# Designing a minibinder against a DUF342 domain-containing protein

The target was a DUF342 domain-containing protein from a Syntrophomonadaceae bacterium.

Target sequence: MEKESYDQRIKKLEKALQEARDDRAQALARYDVLQKDLAAINERIEEMGCQPEELETRIRQVRDEIDALIKKIEELIPEEYLKKAGW

Starting binder: MSSSESEKFIKNLREFARLFRKFKRIFEELEKSKSADGLIQLIKITAAMKNLLEAFLEAYKSGSISDPEKALEILVKNLEKVLEKVKK

Folding the sequences together gives this model.
Amino acid sequence: MEKESYDQRIKKLEKALQEARDDRAQALARYDVLQKDLAAINERIEEMGCQPEELETRIRQVRDEIDALIKKIEELIPEEYLKKAGW
Amino acid sequence: MSSSESEKFIKNLREFARLFRKFKRIFEELEKSKSADGLIQLIKITAAMKNLLEAFLEAYKSGSISDPEKALEILVKNLEKVLEKVKK
């Protein structure tokens, strides 16, 4: 089986590194955009004229979603780190 | 993760745990208030918390992020800001 030239391997590695940097930058940029959107979300909630019963129901729904998200995070983080952090 | 990255991750995880406990206390206080203002604040902080957790999970699981410690640091910073905006 013929091996790739040294130059070809360097170019493939450089391309892969650039793609990884681009992917990382995009993920962090999406996260930064979500942070800025938090202020917009707060303004939209203030514009809502919801009844108190609707608010309480919505709050319970979001609390349950938060609990589920916390469990997913706990499943992804190694248990050793959770113990060391006092979780 | 390297030893230095692991220490930062554990430190931020400890801080997140502290902030999440604070979030739960504020949740209980606002829920007990039975006021319209309290319920509106509850919706704001719970929506913000949900969005932050979803963004963290997306960043952590994307495979395009190679720095989970950085994602956690961002989560902690933003959660602290959310909790600071809660009015007494």

All structures and effects on binding described here were predicted by computer, and none was measured.

## Trial 1: A17K

With A17K, the design was expected to be a stronger binder than the starting one. The alanine, in the binder's first helix, had touched only W87 at the target's C-terminus. Lysine kept that contact, lay against target G86 and hydrogen-bonded to its backbone. The longer side chain probably helped by reaching more of this terminal loop, although binder L52 also gained a contact with target Y31. This design became the baseline.

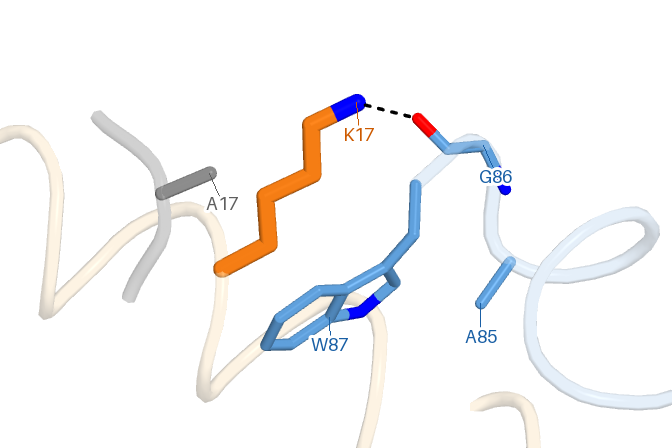
A17K beside target A85, G86 and W87, with the old side chain in gray, the new one in orange and target residues in blue. In every panel, a dashed line is a polar contact in that particular model; the text goes by what most predictions agree on, which may be fewer bonds.

## Trial 2: K44S

K44S gave what was expected to be a weaker binder, and it was dropped. In the second helix, K44 had rested against target L38 and N42 and hydrogen-bonded to N42. Serine only grazed L38. Lysine offers both a hydrocarbon stem and a polar tip, and serine was probably too short to replace either. Binder F23, I43 and K50 also lost hydrophobic contacts, though some new contacts formed elsewhere.

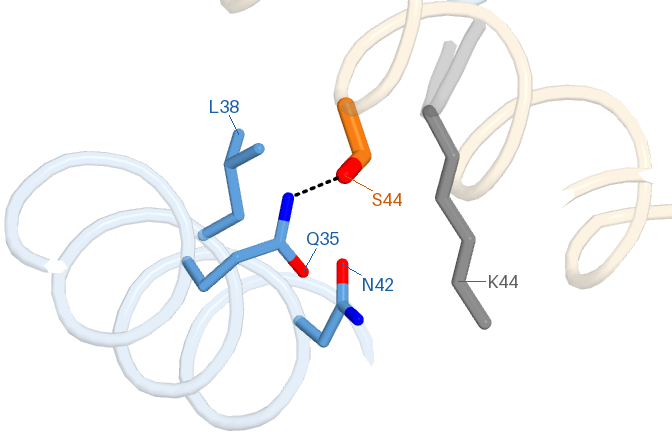
K44S with target Q35, L38 and N42.

## Trial 3: R14K and K61E

Together, R14K and K61E were expected to make a weaker binder, so neither was kept. In the first helix, lysine at 14 still touched target A85 but lacked the arginine's hydrogen bond to the backbone of target K84. In the second, position 61 stayed against target L76 despite its reversed charge. Binder L52 also lost target Y31. This trial alone could not assign the cost to either mutation.

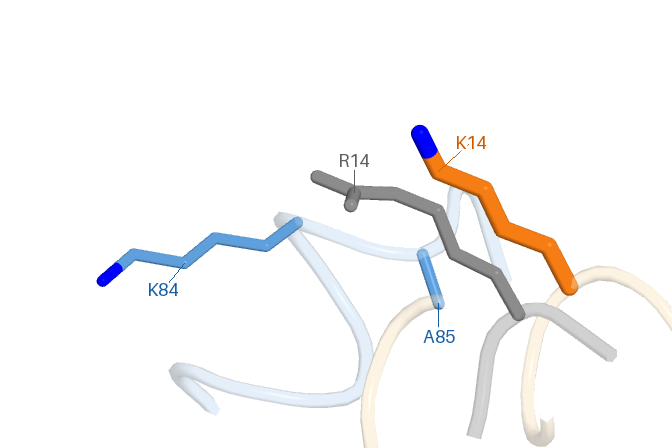
R14K with target K84 and A85.

## Trial 4: K17W and A55Q

The expected binding strength hardly moved with K17W and A55Q, and the baseline stood. Tryptophan lay against target W87 but gave up the contact and hydrogen bond with G86. In the second helix, A55 had touched target Y31, whereas glutamine found no lasting partner. The binder also shifted, losing contacts at S6, F23 and F27 while gaining others, including a salt bridge from its E31 to target R63. These changes may have offset one another.

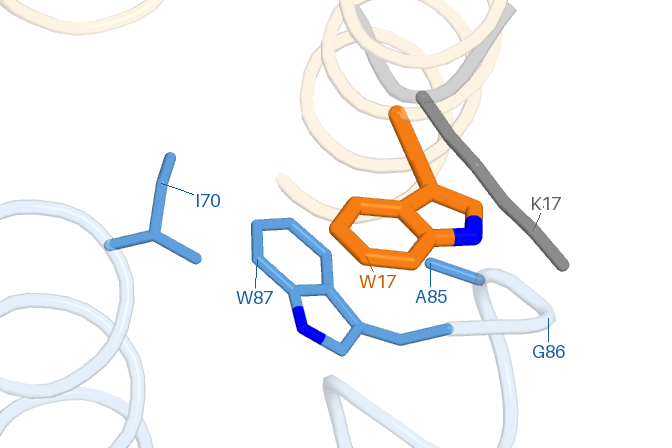
K17W with target I70, A85, G86 and W87.

## Trial 5: N51E and E54M

A weaker binder was expected from N51E and E54M, both in the second helix, and the pair was discarded. Glutamate at 51 kept the contact with target L34 and added a salt bridge to target R30. Methionine at 54 touched target L69, as the glutamate had. Locally this looked favorable, but binder F20 and F23 lost target I66, and F27 lost target I59. The new polar contact perhaps could not repay that loosening of aromatic packing.

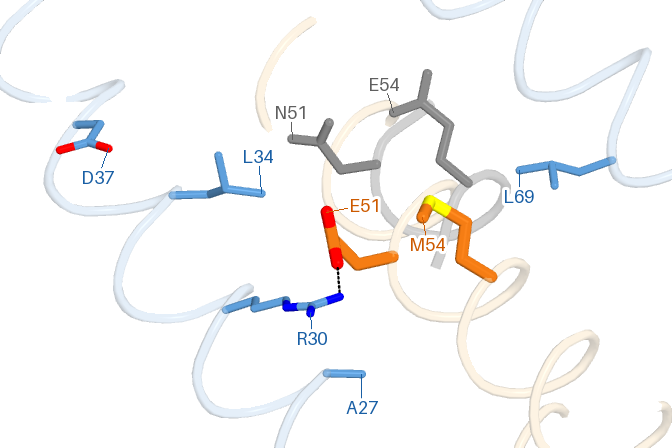
N51E and E54M with target A27, R30, L34, D37 and L69.

## Trial 6: E58D

E58D left the design expected to bind about as well as the baseline, which was retained. The glutamate, in the second helix, had only brushed target R30, and the shorter aspartate made no persistent contact. With the charge preserved and so little contact to lose, this position seemed peripheral.

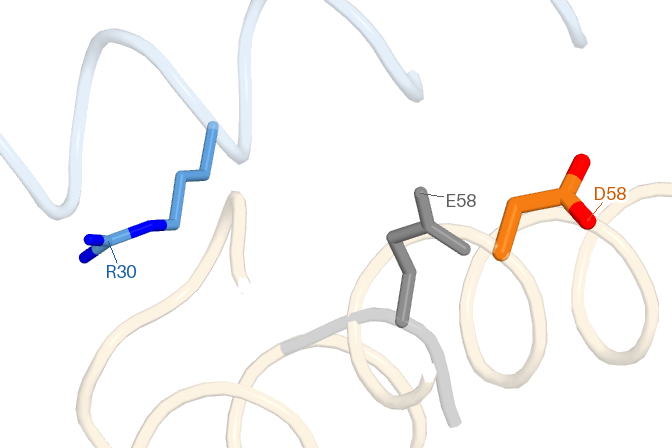
E58D with target R30.

## Trial 7: K17N and L39Q

No clear change in binding was expected from K17N with L39Q, and neither was adopted. Asparagine preserved the hydrogen bond to the target's G86 backbone and the contact with W87, suggesting that position 17 did not need a positive charge. Early in the second helix, L39 had leaned on target P52, while glutamine just skimmed target L55 and I59. This edge of the interface apparently tolerated a polar residue, at least in this pairing.

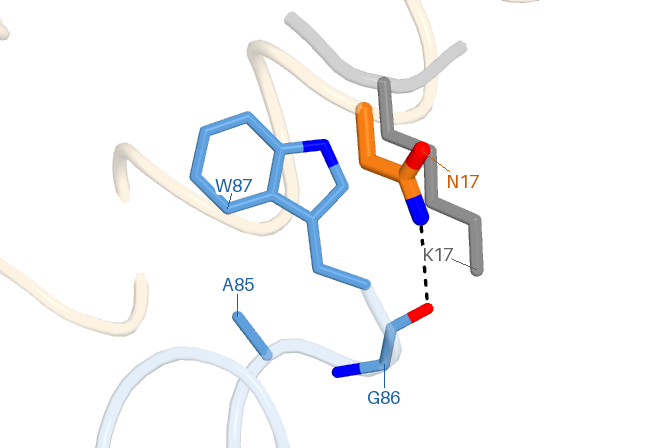
K17N with target A85, G86 and W87.

## Trial 8: F16W

The F16W variant was expected to be a far weaker binder and was rejected. F16, in the first helix, had sat against target I70 and W87. With tryptophan, the complex could not be modelled reliably, so there were no new contacts to interpret. The likeliest reading was that the space suited a single aromatic ring and could not take the larger indole.

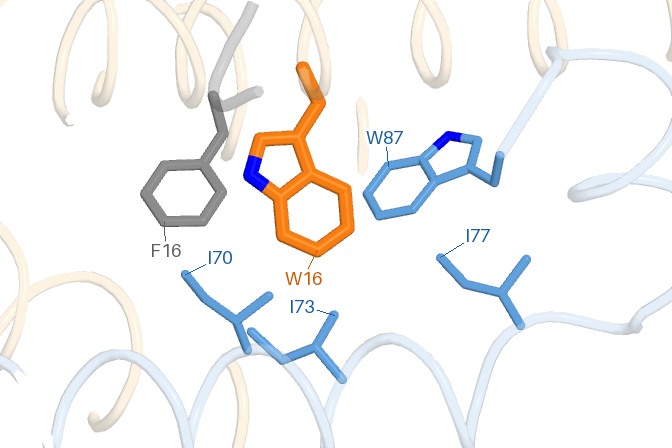
F16W with target I70, I73, I77 and W87.

## Trial 9: S6T and K50A

Combining S6T with K50A also produced what was expected to be a much weaker binder, and both were set aside. Near the binder's N-terminus, S6 had touched and hydrogen-bonded to target Y81. In the second helix, K50 had lain against target V62 and formed a salt bridge with target E65. The variant had no dependable binding arrangement. Alanine cannot make that salt bridge, and threonine's extra methyl might have crowded Y81, but the two effects were not separated.

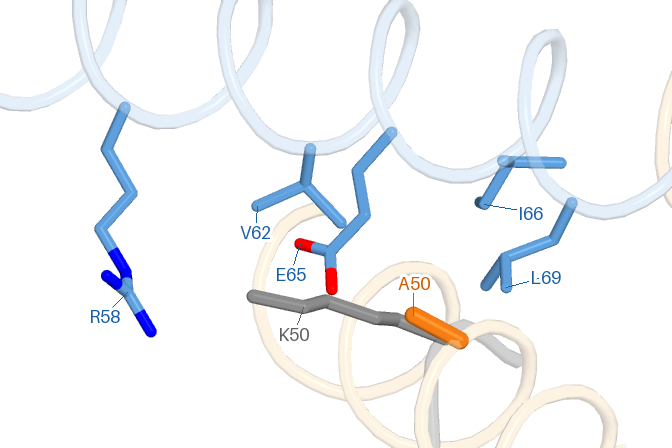
K50A with target R58, V62, E65, I66 and L69.

## Trial 10: F9Y and A71H

F9Y and A71H were expected to yield a weaker binder, leaving the baseline in place. In the first helix, F9 had contacted both I77 and Y81 of the target, but tyrosine kept only Y81. Its hydroxyl may have suited this hydrophobic patch poorly. In the third helix, A71 had been in marginal contact with target Y31, and histidine engaged nothing consistently. Either mutation could have contributed.

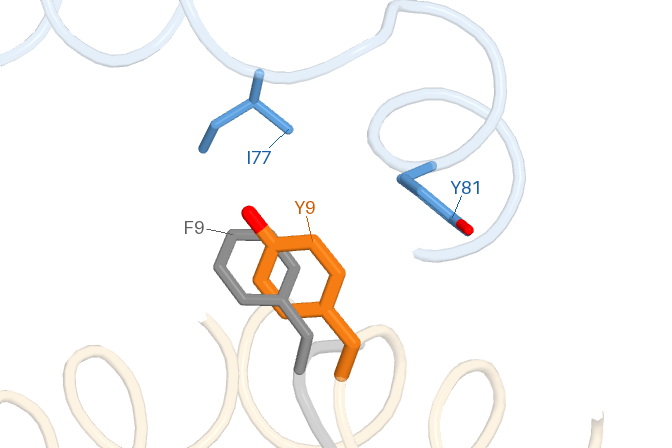
F9Y with target I77 and Y81.

## Trial 11: L13F and L52Y

With L13F and L52Y, the design was expected to be a far weaker binder, and it went no further. L13, in the first helix, had nestled among target I77, Y81, L82, A85 and W87, with a backbone hydrogen bond to W87. L52, in the second, had met target Y31 and L34. No trustworthy complex emerged with the aromatic replacements. Crowding was plausible, particularly at the enclosed position 13, though neither mutation was tried alone.

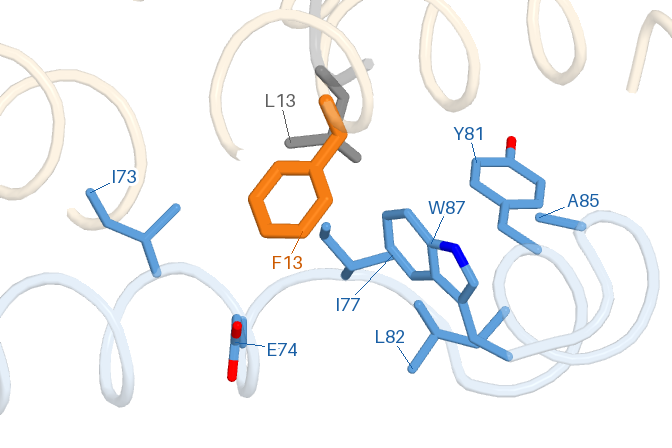
L13F with target I73, E74, I77, Y81, L82, A85 and W87.

## Trial 12: I43L and T46S

I43L and T46S made the design an expected stronger binder, and both entered the baseline. They lay about a turn apart on the second helix. Leucine at 43 kept target I45 and I59 and exchanged L55 for R58. Serine at 46 kept target V62 but lost I66. Nearby, binder L39 gained target I59, and K50 moved its packing from target V62 to E65. Removing two β-branched side chains may have let the helix seat better, but the contacts did not show which mattered.

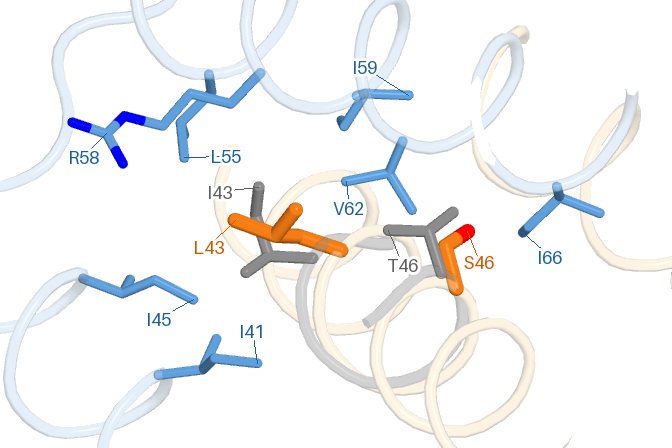
I43L and T46S with target I41, I45, L55, R58, I59, V62 and I66.

## Trial 13: R14E and I74Y

Expected binding was essentially unchanged by R14E and I74Y, so the baseline stayed. Glutamate at 14 still touched target A85 but made no hydrogen bond to the backbone of K84. In the third helix, tyrosine kept the isoleucine's contact with target A27 and also reached Y31. Either a gain balanced a loss, or neither position mattered much.

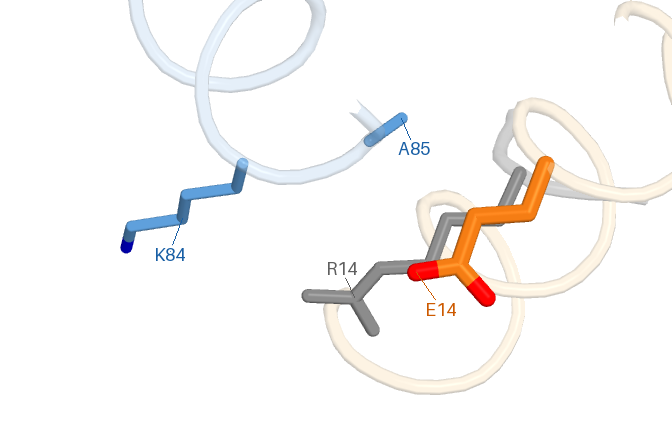
R14E with target K84 and A85.

## Trial 14: L13I and A48Y

The design carrying L13I and A48Y was expected to be a weaker binder and was not kept. Isoleucine at 13 retained most of the leucine's partners but lost target L82, and binder S6 no longer packed against target Y81. In the second helix, A48 had scarcely reached target L34, whereas tyrosine lay against L38. Despite this and a new salt bridge between binder K44 and target E46, the pair fell short. Leucine's shape may have fitted position 13 better, although the tyrosine could also have been responsible.

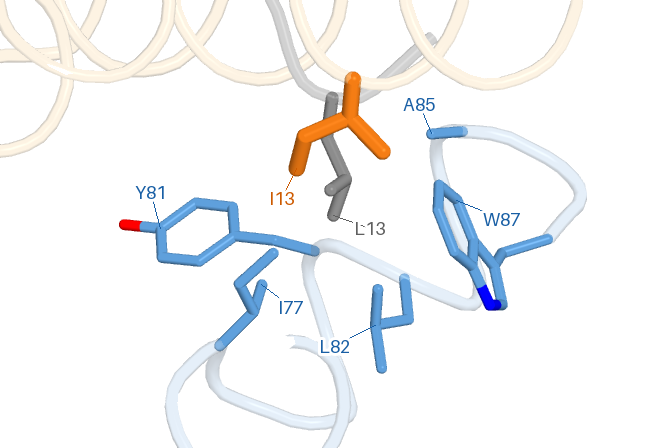
L13I with target I77, Y81, L82, A85 and W87.

## Trial 15: F56Y and S64I

A much weaker binder was expected after F56Y and S64I, and both were abandoned. Position 56, in the second helix, touched target I73 before and after. In the following loop, S64 had grazed target Q26, and isoleucine had no stable partner. Binder L13 lost target L82, and L57 lost target L69. These modest changes did not explain so large a drop, though burying a hydroxyl or straining the loop could have been costly.

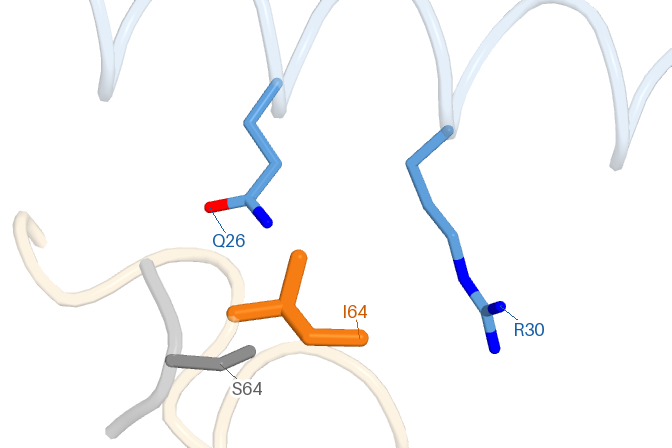
S64I with target Q26 and R30, with the old binder laid onto the new pose.

## Trial 16: R14K

On its own, R14K was expected to give an equally strong binder, and the baseline was unchanged. Lysine again kept target A85 and lost the hydrogen bond to the K84 backbone, so that bond appeared dispensable. This pointed to K61E as the likelier cause of the decline in trial 3, although the baseline had changed since then.

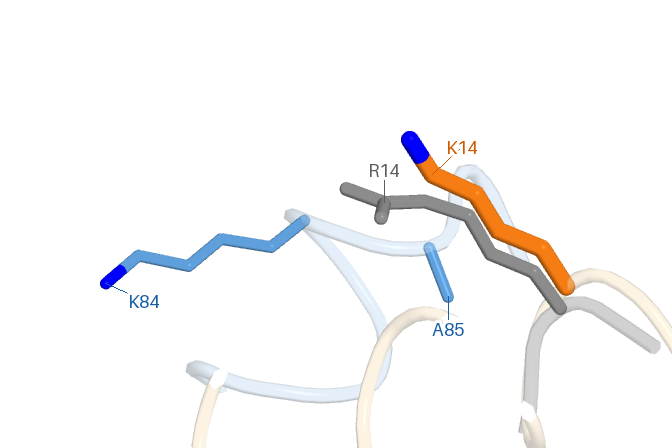
R14K with target K84 and A85.

## Trial 17: S46T and I74T

S46T with I74T was expected to be neither a stronger nor a weaker binder, and was not carried forward. The restored threonine at 46 touched target V62, just as serine had. Threonine at 74 lost the contact with target A27, while binder L39 gained target E56 and K50 regained V62. Since threonine returned at no evident cost, I43L was probably the more useful mutation in trial 12, though I74T complicated the comparison.

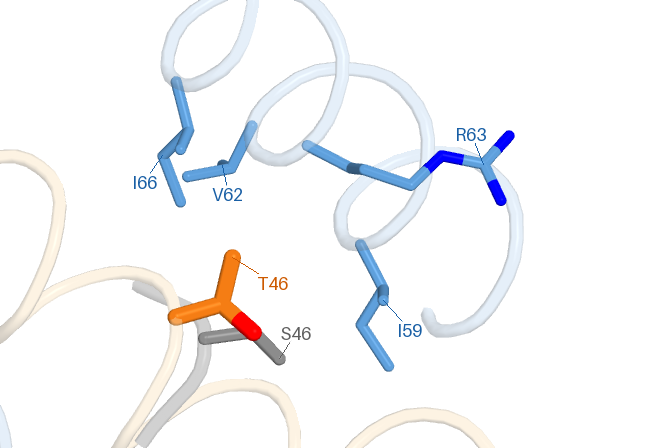
S46T with target I59, V62, R63 and I66.

## Trial 18: F27Y and Y60L

F27Y and Y60L were expected to make a stronger binder, and this design became the baseline. In the first helix, tyrosine at 27 kept the phenylalanine's contacts with target I59 and R63. Late in the second helix, Y60 had touched only target L76, but leucine reached I73, L76 and I77. Binder F56 also gained I77, although L13, K17 and L57 lost contact with target L82, W87 and L69, respectively. A closer aliphatic fit at 60 was an attractive explanation, but F27Y was never tested separately.

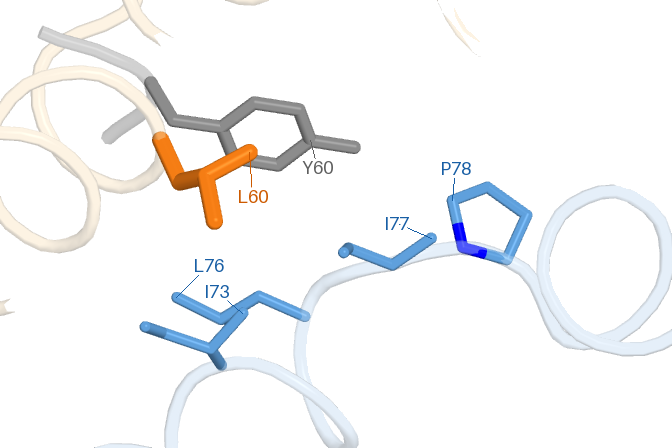
Y60L with target I73, L76, I77 and P78.

## What this target wants from a binder

The best design came from trial 18 and carried A17K, F27Y, I43L, T46S and Y60L. It was expected to be a far stronger binder than the starting design, and its interface was predicted with confidence.

Final binder: MSSSESEKFIKNLREFKRLFRKFKRIYEELEKSKSADGLIQLLKISAAMKNLLEAFLEALKSGSISDPEKALEILVKNLEKVLEKVKK

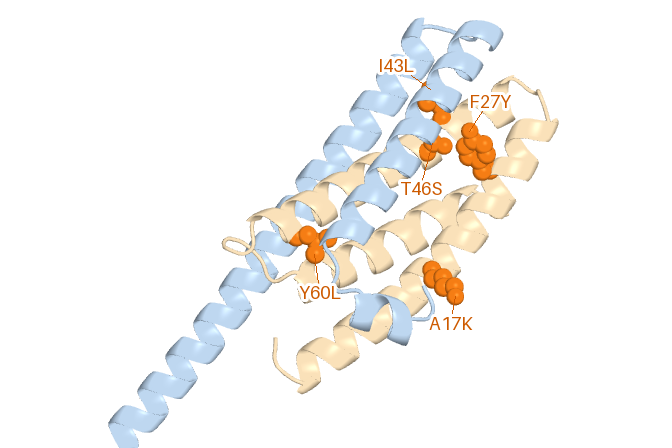
The whole final complex, with the target in pale blue, the binder in pale orange and the side chains that differ from the start as orange spheres.

The predictions favored closely fitted hydrophobic side chains on the binder's first two helices, covering the target from I59 through I66, I70, I73 and I77 to Y81 and W87. Binder F9, L13 and F16 served the C-terminal end of this surface, while F20, F23, M49, L53 and F56 covered the middle. Leucine was favored at 43, against target I45 and I59, and at 60, against I73, L76 and I77, though each arrived with a second mutation. Position 46 accepted serine or threonine, and the best design had tyrosine at 27.

Around the rim, the predictions favored polar side chains with some reach: binder K17 at target G86, K44 at target N42 and, less certainly, K50 at target E65. Asparagine and tryptophan at 17 were tolerated in paired changes, and positions 14, 58 and 74 appeared permissive.

The clearest things to avoid were enlarging F16 and shortening K44 to serine. Paired trials also cautioned against reshaping L13, adding hydroxyls to F9 or F56, and reversing the charge of K61. A new salt bridge did not ensure better predicted binding, and the modelled complexes generally fared best when the existing hydrophobic fit was refined without added bulk.